# Mutating an antibody Fv against BolA

The target is the cell division protein BolA from Gammaproteobacteria.

Target sequence: MQSEDIKALIEASIPDSQVQVGVQGDHINLVVISPAFAGLSIVKKQQLVYAALAGLFADGRVHAVDYMKTFTPEEWQQQQQQ

Starting Fv, numbered sequentially along each chain: VH: QVQLVQSGAEVKKPGSSVKVSCKASGGTFSSAEFSWVRQAPGQGLEWMGGIIPFFGITNYAQKFQGRVTITADESTSTAYMELSSLRSEDTAVYYCARNDDDYLPLFFWGQGTLVTVSS VL: DIQMTQSPSSLSASVGDRVTITCRASQSIDDELNWYQQKPGKAPKLLIYAANKLQSGVPSRFSGSGSGTDFTLTISSLQPEDFATYYCQQSFQRPFTFGQGTKVEIK

All structures and outcomes here are model predictions, and none has been checked by experiment.

## CDR-H2 and the target residues facing it

The first mutant, VH I57T, is expected to be a much weaker binder than the starting design. The isoleucine packs against target Y50 and F57, whereas with threonine the model cannot place the Fv with confidence. A smaller, polar side chain is probably a poor partner for these aromatic rings.

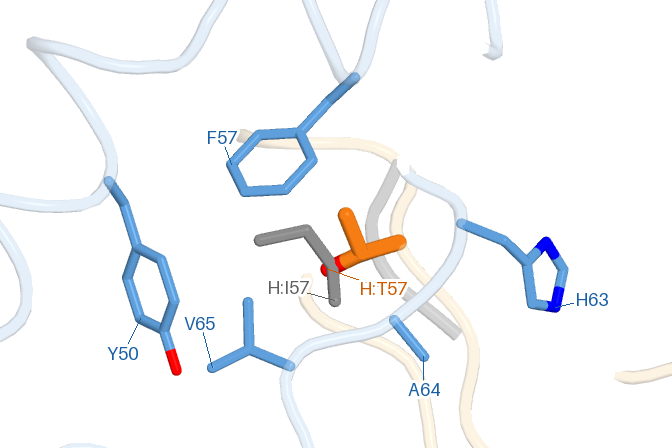
VH I57T, overlaid on the starting pose near target Y50, F57 and H63, with the old side chain gray, the new one orange and target residues blue. In every panel, a dashed line is a polar contact in that particular model; the text follows the consensus of the predictions, so the two can differ.

VH F54K is predicted to boost binding, and the mutant becomes the running best. Neither side chain touches the target consistently. Elsewhere, VL F92 gains packing against target Y67 and loses a backbone hydrogen bond to target K69. Lysine may suit an exposed position better than phenylalanine, but the contacts do not explain the gain.

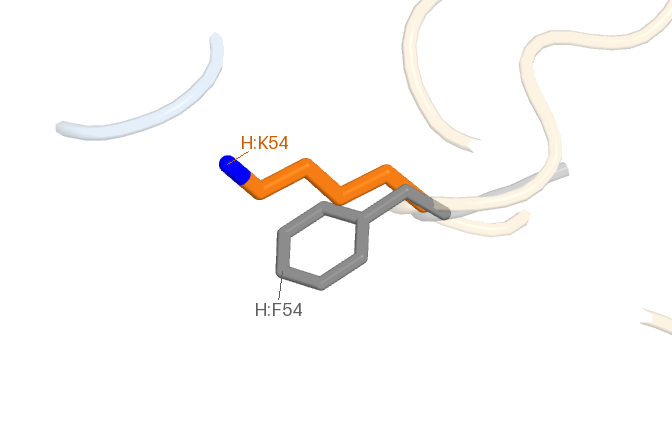
VH F54K, with no target residue near enough to be drawn.

With VH T58Y added, predicted binding is much stronger, and this mutation is carried forward too. In the F54K background, the threonine only grazes target H63 and A64. The tyrosine packs against H63, and the two residues share a main-chain hydrogen bond. Any residue here could supply those backbone atoms, so I suspect the ring helps by holding them in register.

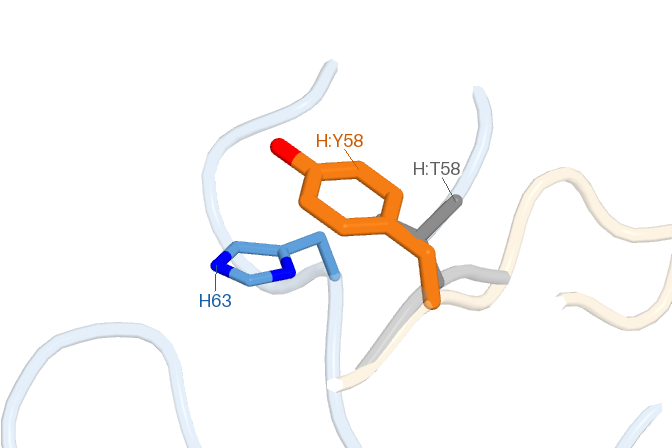
VH T58Y beside target H63.

Next door, VH N59R is predicted to diminish binding relative to the running best, now F54K with T58Y. The asparagine rests on target A64 and hydrogen-bonds to target D66. Arginine forms a salt bridge with D66 and packs against target H27, A64 and D66. The contacts alone do not account for the loss, though ordering and desolvating a long, charged side chain may cost more than the ion pair returns.

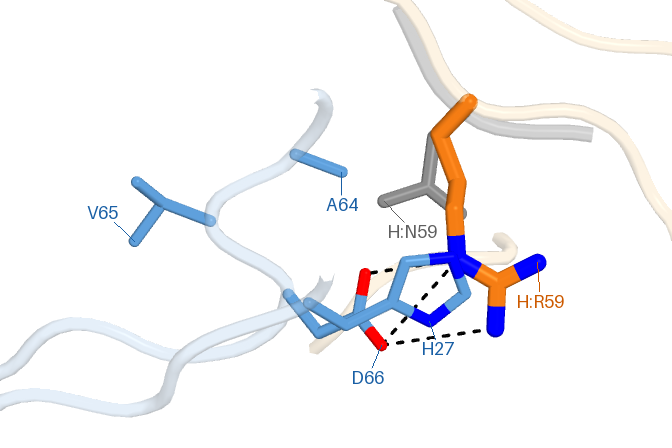
VH N59R with target H27, A64, V65 and D66.

VH F55I is predicted to be highly damaging. The phenylalanine lies across Y50, A51 and A54 on a target helix, while isoleucine reaches only Y50. Also lost are the main-chain bond from VH Y58 to target H63, the salt bridge from VL D30 to target K69, and the bond from VL R94 to the backbone of target V65. The small alanines seem to leave room for a broad ring that helps seat the whole Fv.

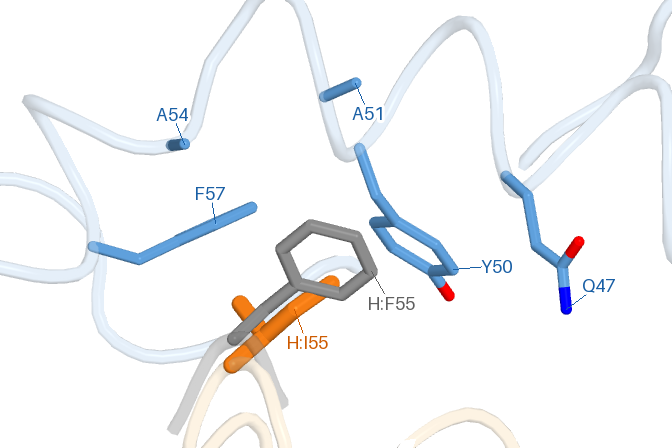
VH F55I with target Q47, Y50, A51, A54 and F57.

Predicted binding is also far weaker for VH Y58R. Arginine merely brushes target H63 and A64, giving up the tyrosine's packing and main-chain bond, and VL R94 again loses its bond to target V65. A long, flexible side chain apparently cannot stand in for the ring.

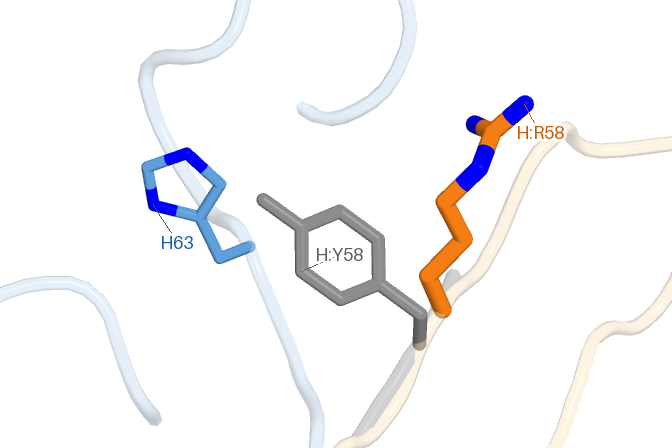
VH Y58R beside target H63.

VH Y58H is expected to be a weaker binder than the running best, though by less than the arginine mutant. Histidine keeps the main-chain bond to target H63 but not the packing. Meanwhile, VH F55 picks up target F57, and target K69 trades its salt bridge with VL D30 for a backbone hydrogen bond with VL F92. The smaller ring plausibly does only part of the tyrosine's job.

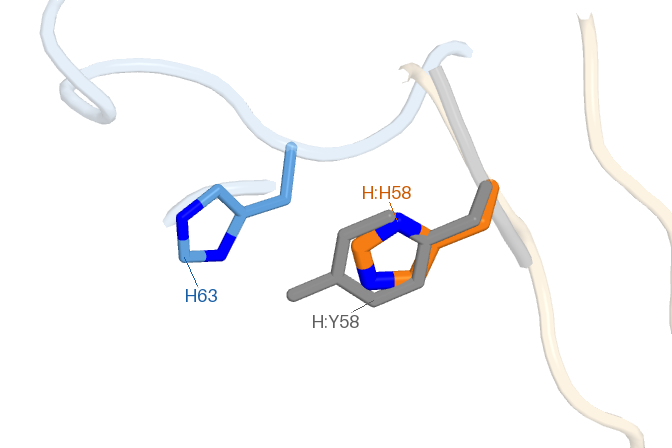
VH Y58H beside target H63.

## CDR-L3 and CDR-H2 around target V65

VL R94F is predicted to diminish binding sharply. The arginine hydrogen-bonds to the backbone of target V65, and its own main chain pairs with that of target D66. With phenylalanine, no reliable docking arrangement emerges. An exposed stretch of backbone offers polar partners that a phenyl ring cannot satisfy, which may be why the mutant fares so poorly.

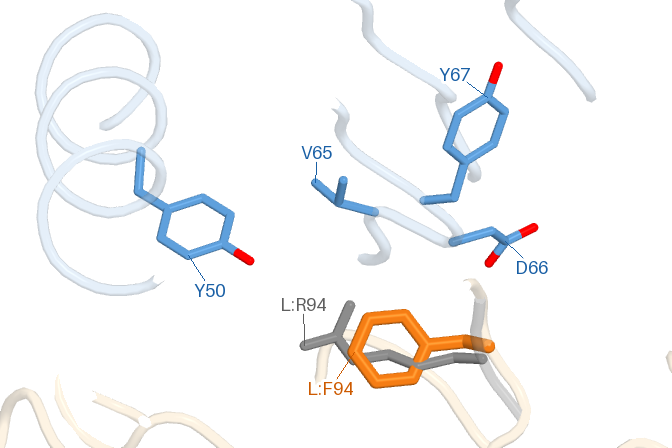
VL R94F, overlaid on the running best's pose, with target Y50, V65, D66 and Y67.

For VH I57Y, predicted binding is much weaker. Tyrosine retains the isoleucine's packing on target Y50 and F57, extends it to target A64 and V65, and hydrogen-bonds to the V65 backbone. Over in CDR-H3, however, VH D101 and D102 both lose hold of target K44. The extra bulk may shift the Fv, improving local contact at the expense of another loop. Together with I57T, this suggests a site that needs both the right size and a nonpolar surface.

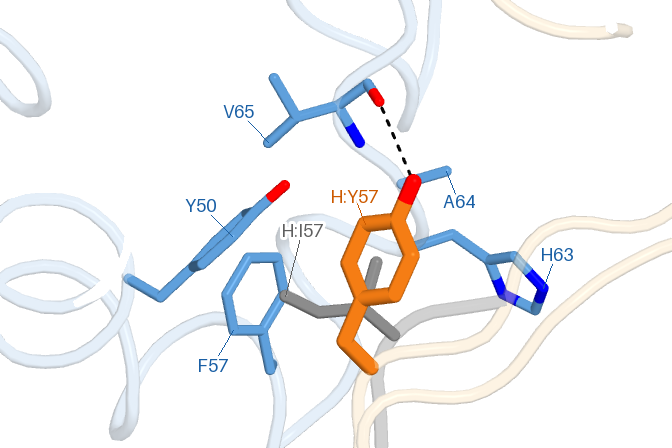
VH I57Y among target Y50, F57, H63, A64 and V65.

The VH Y58L mutant is expected to be a far weaker binder. Leucine makes only glancing contact with target H63 and A64, without the tyrosine's packing or main-chain bond. Since no other contact changes, the problem looks local, and hydrophobicity alone seems insufficient here.

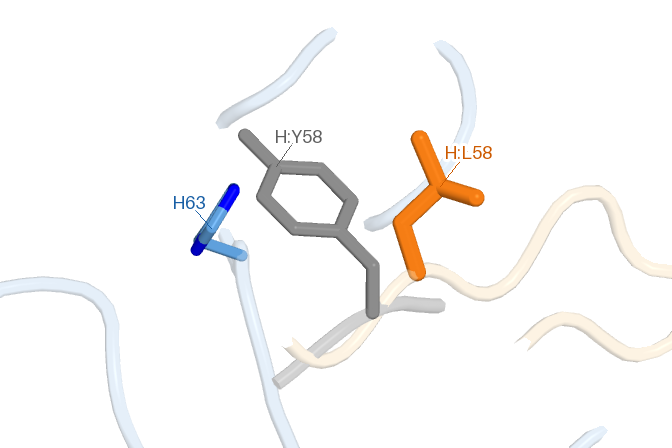
VH Y58L beside target H63.

## CDR-L1 and CDR-H3 at the target's lysines

VL E32F is predicted to be severely damaging. The glutamate forms a salt bridge with target K69, while phenylalanine finds no lasting partner. CDR-H3 suffers too: VH D101 lets go of target K44, and VH D102 loses its hydrogen bond to target S41 and its salt bridge with K44. The E32 ion pair may therefore help position the neighboring loop as well.

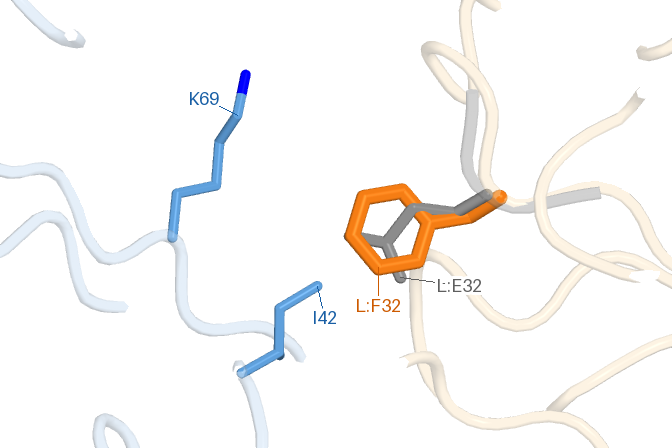
VL E32F with target I42 and K69.

Predicted binding is much weaker with VH D102V. The aspartate packs on and hydrogen-bonds to target S41, and forms a salt bridge with target K44. Valine keeps the packing and makes a main-chain bond with target V43, but its side chain can supply neither polar interaction. The contacts of VH D101 with K44 and VL D30 with target K69 also disappear. New hydrogen bonds from VH S31 to target Q47 and from the VL F92 backbone to K69 do not compensate. A carboxylate appears well matched to this serine and lysine at the start of a helix.

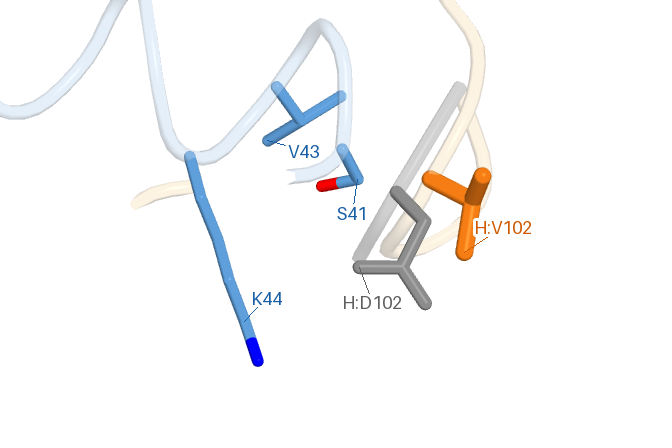
VH D102V with target S41, V43 and K44.

VL D30Y is predicted to be tolerated, with essentially no change, so the running best stays. The aspartate's salt bridge with target K69 gives way to tyrosine packing against target Q79, and VH F55 gains contact with target F57. Either the new packing offsets the loss, or this bridge matters little while VL E32 still serves the same lysine.

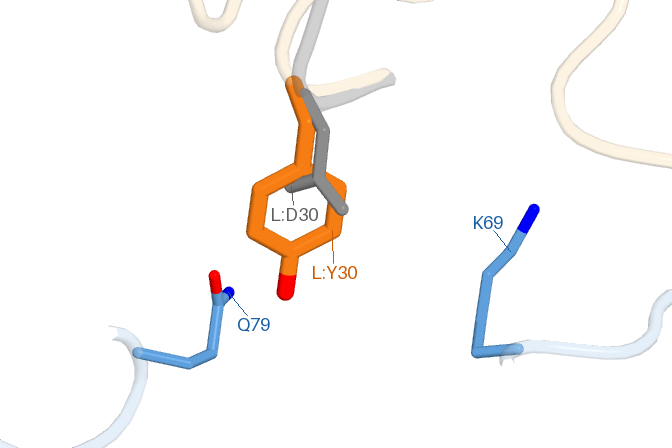
VL D30Y with target K69 and Q79.

## CDR-H2 and CDR-L3 along target H63 to Y67

VH Y58E is predicted to diminish binding greatly. Like arginine and leucine, glutamate scarcely reaches target H63 and A64, and the tyrosine's packing and main-chain bond are gone. Target K69 also swaps its VL D30 salt bridge for a backbone bond with VL F92. Positive, negative and aliphatic replacements all fare badly, so ring shape probably matters more than charge.

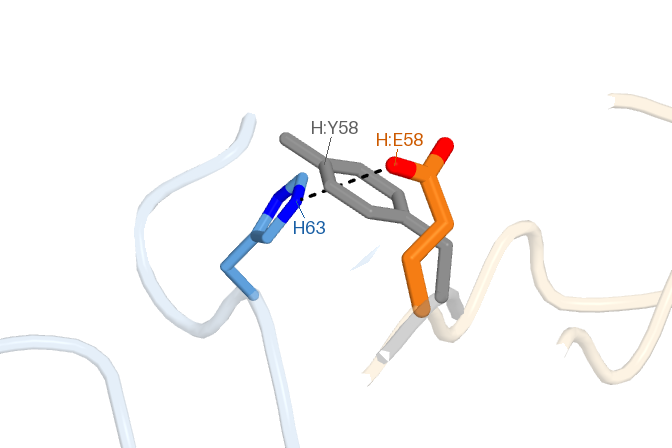
VH Y58E beside target H63.

With VL Q93A, predicted binding is about the same as for the running best, and the mutation is not kept. The glutamine packs against target Y67, whereas alanine just skims target D66 and Y67. That packing seems to contribute little.

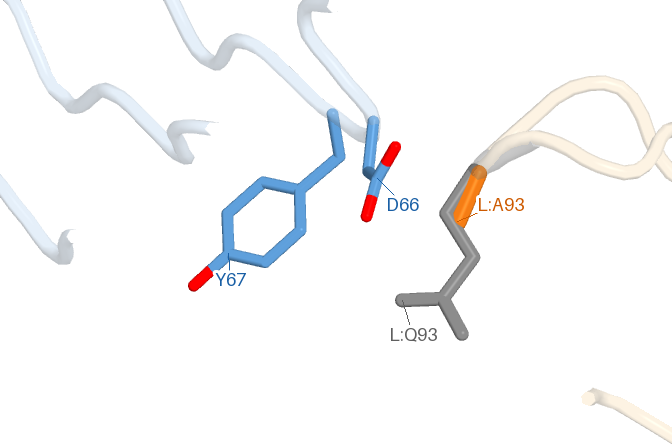
VL Q93A with target D66 and Y67.

VL Q93I is likewise predicted to be tolerated, with no clear gain, and is left out. Isoleucine keeps the glutamine's packing on target Y67 and extends it to target D66. Since neither trimming nor adding contact shifts the outcome, this position looks permissive.

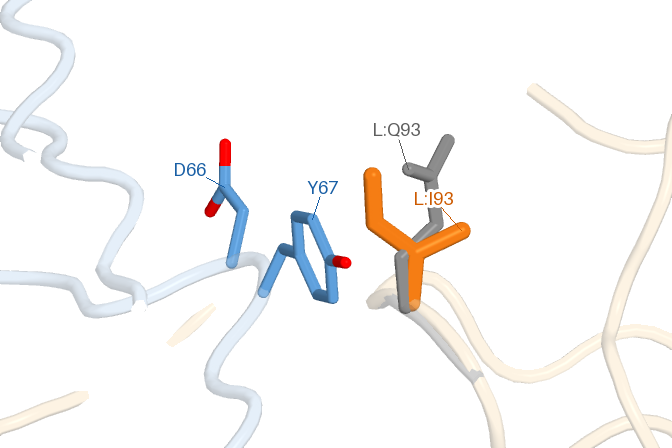
VL Q93I with target D66 and Y67.

## The complex and what BolA asks of a binder

The best design overall carries VH F54K and T58Y. It is expected to be a much stronger binder than the starting Fv, and its interface is modelled with confidence.

Final sequence: VH: QVQLVQSGAEVKKPGSSVKVSCKASGGTFSSAEFSWVRQAPGQGLEWMGGIIPKFGIYNYAQKFQGRVTITADESTSTAYMELSSLRSEDTAVYYCARNDDDYLPLFFWGQGTLVTVSS VL: DIQMTQSPSSLSASVGDRVTITCRASQSIDDELNWYQQKPGKAPKLLIYAANKLQSGVPSRFSGSGSGTDFTLTISSLQPEDFATYYCQQSFQRPFTFGQGTKVEIK

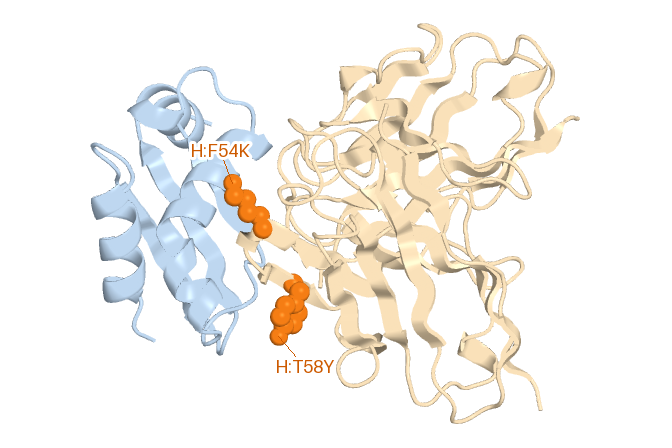
The whole final complex, with BolA pale blue, the Fv pale orange and the side chains that differ from the start as orange spheres.

The predictions favor a closely fitted nonpolar surface over target Y50, A51, A54 and F57, with phenylalanine at VH 55 and the medium-sized isoleucine at VH 57. Beside target H63 they favor an aromatic ring at VH 58, tyrosine above histidine. Around target V65 and D66, they prefer hydrogen bonding from arginine at VL 94 and a compact asparagine at VH 59. The target's lysines call for acidic partners, VL E32 for K69 and VH D102 for K44 and nearby S41.

There is more freedom at VL 30 and VL 93, and lysine is preferred to phenylalanine at VH 54, away from the target. The predictions argue against hydrophobic replacements for VL E32, VL R94 or VH D102, and against giving up the rings at VH 55 and 58. They also discourage enlarging VH 57 or 59 simply to reach more of the target, since both larger side chains add contacts yet weaken predicted binding.